This site on a bacterial NifU N-terminal domain protein, from a family involved in iron-sulfur cluster assembly, poses a problem of mixed chemistry. Hydrophobic side chains lie among lysines, an arginine, carboxylates and exposed backbone, so a binder must cover nonpolar surface without stranding polar groups. Every structure and binding effect described here was predicted by computation, not measured.

Target sequence: MAKHLGRMNGPDASSYVKGPCGDEMEFYLIINDSKIEEVNFFTGGCESTMACGEKASELVEGKSLDDALGISPKMIKDSLPSLSKEEGHCSILAVTALFRAIADYLLKP

Starting binder: DFLDALEKLFKKFKKAEDNFSENFEKAIKEAQKLVKESIKKTKSKKARKAYLIFYKLLKNYAEMYGEFSDSELIYLFDLLFDSFKSIFEKVR

Predicted complex (target, then binder):
Amino acid sequence: MAKHLGRMNGPDASSYVKGPCGDEMEFYLIINDSKIEEVNFFTGGCESTMACGEKASELVEGKSLDDALGISPKMIKDSLPSLSKEEGHCSILAVTALFRAIADYLLKP
Amino acid sequence: DFLDALEKLFKKFKKAEDNFSENFEKAIKEAQKLVKESIKKTKSKKARKAYLIFYKLLKNYAEMYGEFSDSELIYLFDLLFDSFKSIFEKVR
Repeated sequence: MAKHLGRMNGPDASSYVKGPCGDEMEFYLIINDSKIEEVNFFTGGCESTMACGEKASELVEGKSLDDALGISPKMIKDSLPSLSKEEGHCSILAVTALFRAIADYLLKP
Repeated sequence: DFLDALEKLFKKFKKAEDNFSENFEKAIKEAQKLVKESIKKTKSKKARKAYLIFYKLLKNYAEMYGEFSDSELIYLFDLLFDSFKSIFEKVR
């Protein structure tokens, strides 16, 4: 069940990433005191892409921004044994989209 | 300059179809070196912050050594370069 799936109105930061194979992922963050209070993702992709977005969200919810920048595609892949070898790019997409959302916040004027 | 150097580095990696694991590690270390040099040169606080974020991202992707297929590593470099380009357009 994708607990963090959905677009968010009025986020403190967001991202949109389109991968080379055409897969897309969006992240939305509510940030307070340099911690991620709420995180949502959206993708029209397959179940594997959905699972990676949900796992990335689970790993960073409640974390400081510094700790959230510590997640890796390996951490996501290792947490989802149902991912096939050919589906590892979904973990790369999710981590990249999350990093870009954090960068969106940290680089605001 | 930086983006040109980074693009050339990633294109070199993608052309080397053998020994991807070894070439991946070298490419990430060279990219980190380029980022460190750029941090020293830049006078913009915003650009320096962007470089530090990308240094962290490169460090995290180094953990993929030996864990991912060649196509996944190529996917990673394409997405990483696009992300560098997108973010630096915002800090100009």

The binder met the target through its third and fourth helices and the loop between them. All mutations were in the binder, and each variant was built on and compared with the running best, initially the starting design.

## Variant 1

A50D/Y75F/S86L was predicted to weaken binding greatly. Phe75, on helix 4, lost tyrosine's contacts with target Cys21 and Ile92, and Leu86 could not keep serine's hydrogen bond to target Arg100. On helix 3, Asp50 put a charge against target Leu107, probably a poor match.

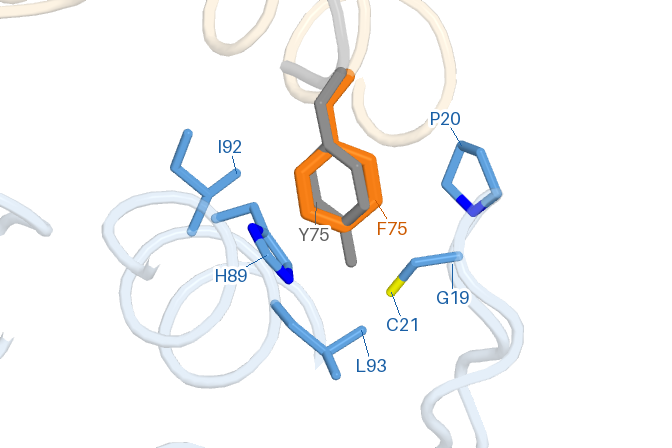
Y75F near target Pro20, Cys21, His89 and Ile92, with the old side chain gray, the new one orange and target residues blue. Dashes in these pictures mark polar contacts in a single prediction; the text goes by what most predictions agree on, which may be fewer bonds.

## Variant 2

I53Y/F68W/E72W also brought a large predicted loss. Tyr53 found new partners around target Phe99, but Trp68, in the loop, left target Pro73, Lys74 and Lys77 for Ile92. Trp72 gave up glutamate's salt bridge to Lys77 and its backbone hydrogen bonds. Two tryptophans may have crowded this corner.

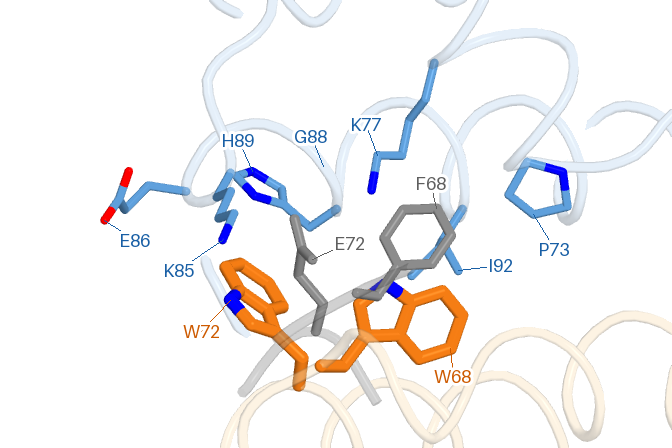
E72W and F68W near target Pro73, Lys77, His89 and Ile92.

## Variant 3

With L57Y/Y75H/L76M/I87V, predicted binding was essentially unchanged. His75 retained only target Pro20 from tyrosine's broad footprint, while Tyr57 added target Val95 to its Phe99 contact. Met76 and Val87 kept the old partners. Gains and losses may have cancelled.

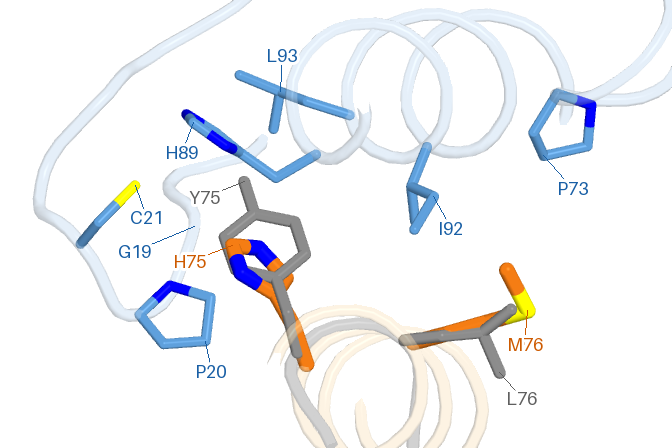
Y75H and L76M near target Pro20, His89 and Ile92.

## Variant 4

I53K/L57V/N60V was expected to hurt. Lys53 gained a salt bridge to target Asp66 and Val57 still touched target Phe99, but Val60 could not reproduce asparagine's hydrogen bonds to the target backbone at Leu69 and Ile71. Leaving that backbone unpaired plausibly contributed.

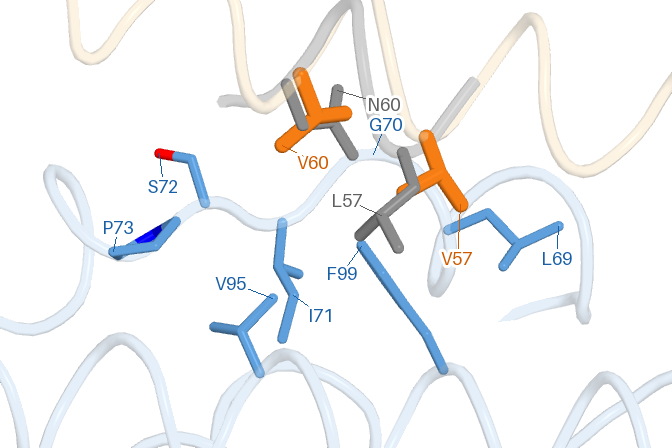
N60V and L57V near target Leu69, Ile71 and Phe99.

## Variant 5

Predicted binding was reduced by E63M/Y75F/D82F. Position 63 had no steady contact before or after, and this time Phe75 kept all of tyrosine's partners. Suspicion therefore fell on target Arg100, which lost both its salt bridge to binder Asp82 and its hydrogen bond to binder Ser83.

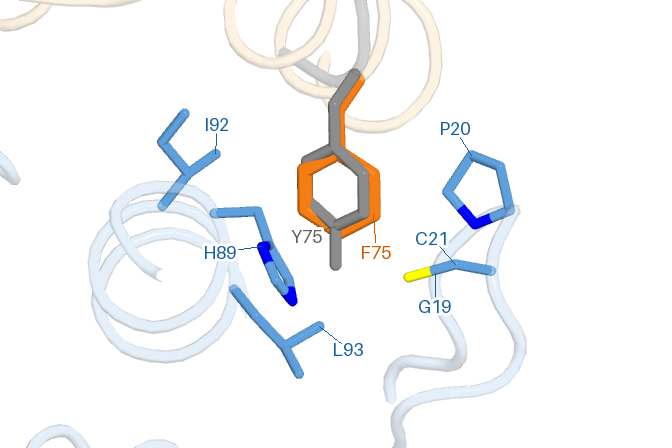
Y75F near target Pro20, Cys21, His89 and Leu93.

## Variant 6

N60S/L79M/I87M/K90Y made no appreciable predicted difference. Ser60 preserved the hydrogen bond to target Ile71, while Met79 lost target Ile92. Met87 and Tyr90 both reached target Leu107, and Tyr90 hydrogen-bonded to target Asp104, but binder Lys49 withdrew from that region, perhaps offsetting them.

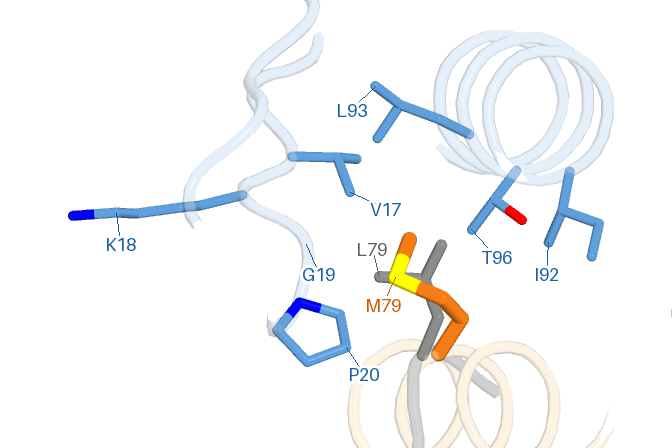
L79M near target Val17, Ile92, Leu93 and Thr96.

## Variant 7

Y61H/E72K/D82E left predicted binding about level. His61 lost the hydrogen bond to target Thr96, and Glu82 the salt bridge to target Arg100. Lys72 abandoned target Lys77 and hydrogen-bonded to target His89, while binder Glu67 paired with Lys77 instead. Evidently neither original salt bridge was indispensable.

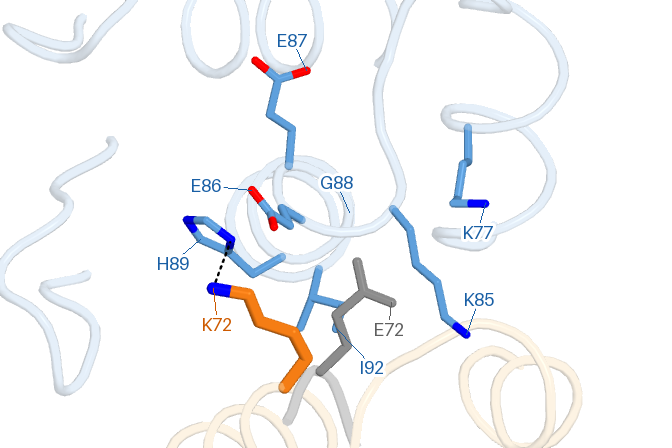
E72K near target Lys77, Glu86 and His89.

## Variant 8

K46R/N60R/E72Q/S86V was predicted to strengthen binding and became the running best. Arg60 kept a hydrogen bond to the target's Leu69 backbone and added packing against Ser72 and Phe99; arginine's long stem and polar tip can do both jobs. Arg46 still bonded to the target's Leu107 backbone, Gln72 switched to that of Lys85, and Val86 packed against target Arg100 instead of hydrogen-bonding. No single mutation could be credited.

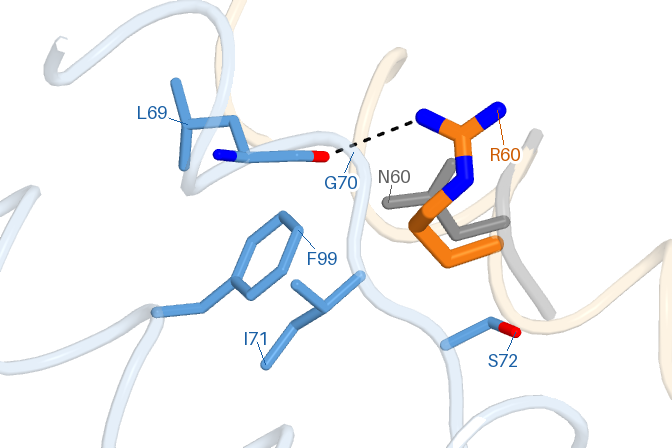
N60R near target Leu69, Gly70, Ser72 and Phe99.

## Variant 9

K49I/M64D/S83T gave a predicted gain and was carried forward. Where methionine had rested on target Pro73, Asp64 contacted target Lys74 and formed a salt bridge with Lys77, a natural fit for this basic patch. Ile49 offered target Leu107 a fully nonpolar neighbour, and Thr83 preserved serine's hydrogen bond to target Arg100.

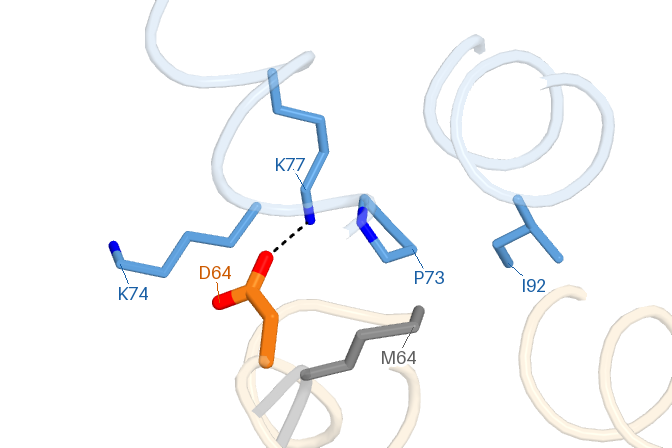
M64D near target Pro73, Lys74 and Lys77.

## Variant 10

K56R/L57V/F68Y was expected to hurt binding. Although Arg56 gained a salt bridge to target Asp66, Tyr68 lost phenylalanine's packing on target Lys77 and Gly88. The shorter Val57 still reached target Phe99, but binder Arg60 no longer did. Looser packing may have outweighed the new ion pair.

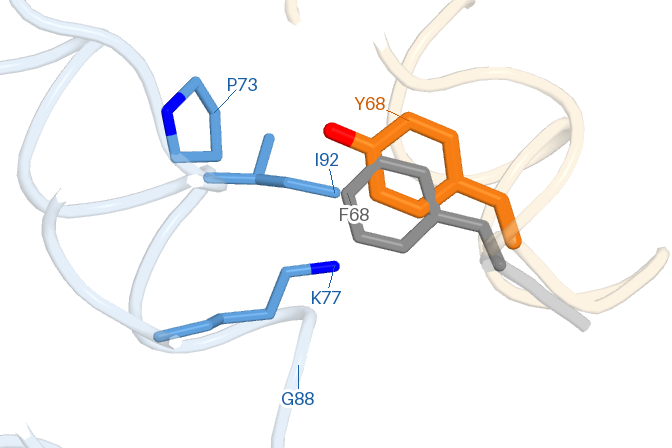
F68Y near target Lys77, Gly88 and Ile92.

## Variant 11

Predicted binding fell sharply with A50E/E67F/D78E. Phe67 gained packing on target Lys77 and Gly88, and Glu78 stayed on target Pro20. Glu50, however, placed a carboxylate against target Leu107, which lost its contacts with binder Lys90 and Val91. As in variant 1, an acid here looked ill-suited, though it was never tested alone.

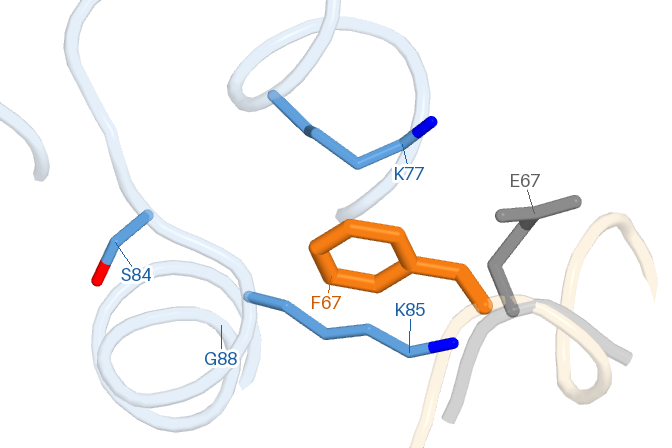
E67F near target Lys77, Lys85 and Gly88.

## Variant 12

L57M/R60F/Y61E/F68Y produced a predicted loss. Met57 added target Thr96, but Phe60 dropped the hydrogen bond to the target's Gly70 backbone, and Glu61 surrendered tyrosine's hold on target Ile92 and Thr96. Tyr68 exchanged its packing for a hydrogen bond to target Lys77, apparently too little compensation.

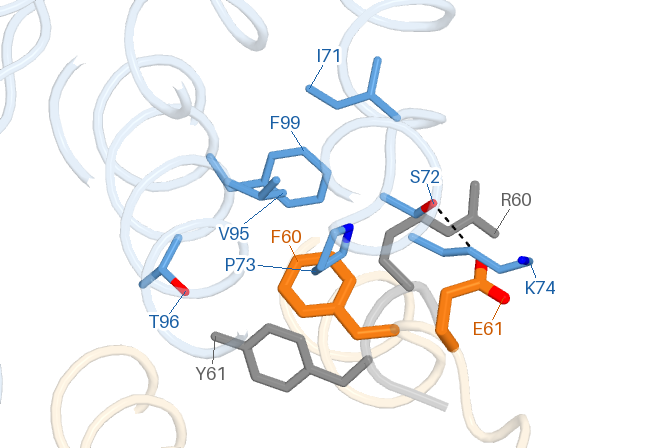
R60F and Y61E near target Pro73, Val95, Thr96 and Phe99.

## Variant 13

R60M/D64Y/K90N was predicted to weaken binding. Met60 and Tyr64 both packed around target Ser72 and Pro73, but forfeited the Gly70 hydrogen bond and Lys77 salt bridge, respectively. Asn90 lost lysine's salt bridge to target Asp104. Packing seemed a poor substitute for these polar interactions.

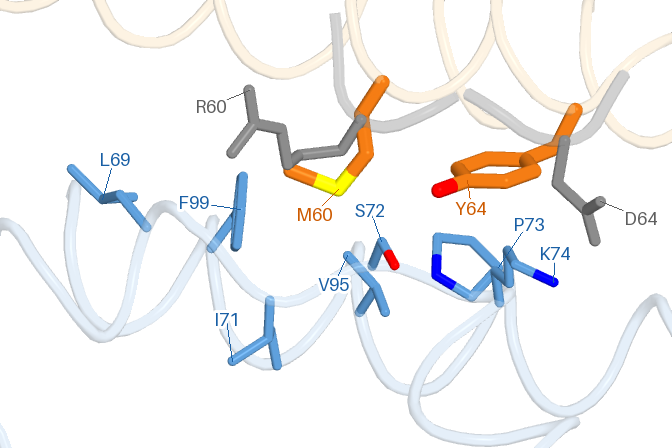
R60M and D64Y near target Ser72, Pro73, Lys74 and Phe99.

## Variant 14

I53V/K56R/E67A/V86A was roughly neutral for predicted binding. Arg56 again paired with target Asp66 and also bonded to nearby backbone. Against that, Val53 shifted from target Ala103 and Leu106 to Leu69, and Ala86 hardly reached target Arg100. Position 67 had little contact to lose.

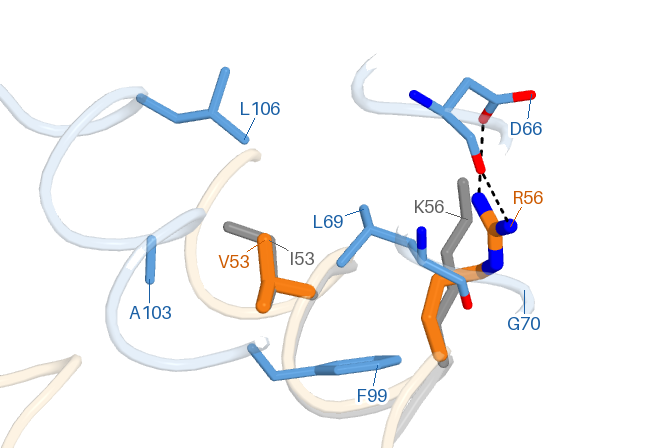
K56R and I53V near target Asp66, Leu69, Ala103 and Leu106.

## Variant 15

L57I/D64Y/Y75V/V86Y was expected to hurt badly. Binder Tyr75 had spanned target Pro20, Cys21, His89 and Ile92 and hydrogen-bonded to Asp23; valine reached only Pro20. Tyr64 again sacrificed the Lys77 salt bridge, Tyr86 only grazed target Arg100, and Ile57 stayed on target Phe99. Since His75 had shed similar contacts in a neutral variant, the damage was probably shared.

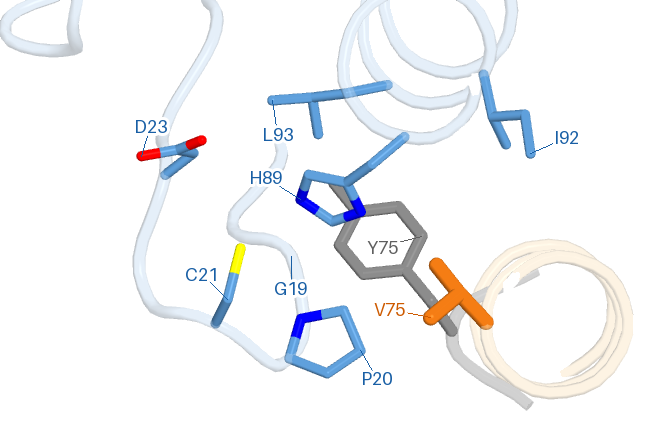
Y75V near target Pro20, Cys21, Asp23, His89 and Ile92.

## Variant 16

With R46N/R60L/L76F, predicted binding was reduced. Asn46 and Leu60 still packed but lost their hydrogen bonds to the target backbone at Leu107 and Gly70. Phe76 found no partner beyond target Ile92, and its bulk may have disturbed the neighbourhood, since binder Tyr61 and Asp64 also lost their polar bonds.

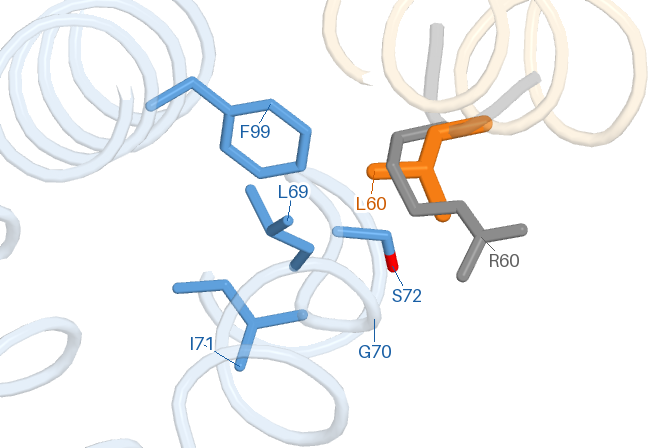
R60L near target Gly70, Ile71, Ser72 and Phe99.

## Variant 17

L6M/L76A/V91A improved predicted binding and became the running best. Met6, on helix 1, made no steady target contact, while Ala76 and Ala91 still touched target Ile92 and Leu107. Binder Arg46 gained a hydrogen bond to the target's Lys108 backbone. Smaller side chains may have let helix 4 settle better, but the contacts do not really explain the gain.

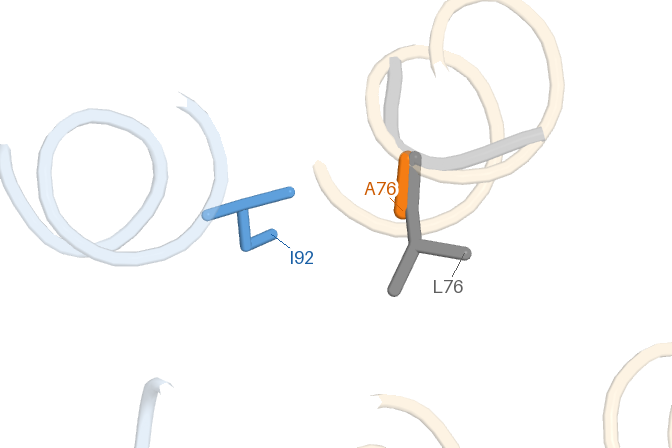
L76A beside target Ile92.

## Variant 18

R60Y/Y75M/D78I/I87W resulted in a predicted loss. Tyr60 kept arginine's contacts and added a backbone hydrogen bond, Trp87 broadened its packing, and Ile78 remained on target Pro20. Met75, though, lost target Cys21, Asp23 and Ile92, and binder Tyr61 and Asp64 lost their bonds to target Thr96 and Lys77, which may have outweighed the additions.

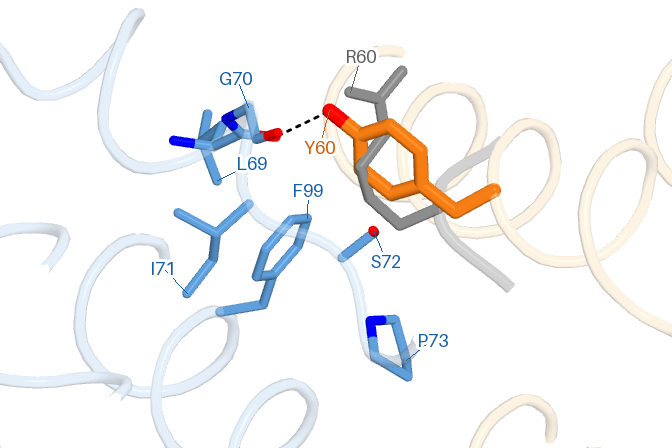
R60Y near target Leu69, Gly70, Ser72 and Phe99.

## The overall best

The best design was variant 17, which combined L6M/K46R/K49I/N60R/M64D/E72Q/L76A/S83T/S86V/V91A. Its predicted binding was far better than that of the start, and its interface was modelled with confidence.

Final binder: DFLDAMEKLFKKFKKAEDNFSENFEKAIKEAQKLVKESIKKTKSKRARIAYLIFYKLLKRYAEDYGEFSDSQLIYAFDLLFDTFKVIFEKAR

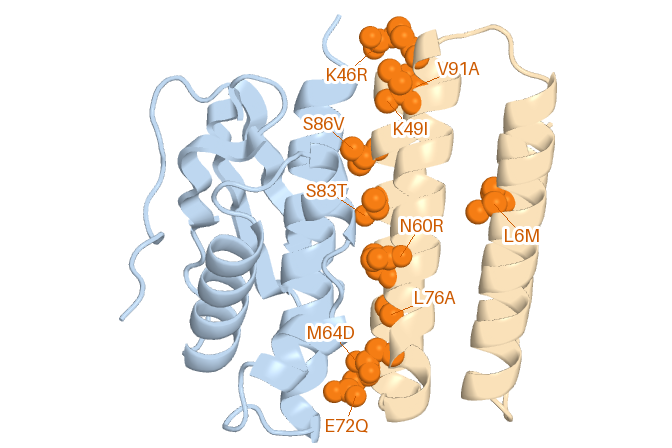
The final complex, with the target pale blue, the binder pale orange and side chains that differ from the start as orange spheres.

## What this target wants

The predictions favor a hydrophobic core bordered by well-matched polar groups, although mutations always came in sets, so each preference is an inference. In the core, binder Leu57 covered target Phe99, while binder Tyr61, Phe68, Tyr75, Ala76 and Leu79 surrounded target Ile92. The two tyrosines also hydrogen-bonded to target Thr96 and Asp23. Target Leu107 appeared to prefer compact nonpolar neighbours at binder positions 49, 50 and 91.

Around the border, the predictions favor arginines at binder positions 46 and 60 to reach target backbone, aspartate at 64 for target Lys77, lysine at 90 for target Asp104, and a small hydroxyl side chain at 83 for target Arg100.

They argue against acids at binder position 50, purely nonpolar residues at 60, tyrosine at 64, enlarging Phe68, and nonpolar replacements for Tyr75. Added bulk and new salt bridges did not guarantee a predicted gain, particularly when existing contacts were lost alongside them.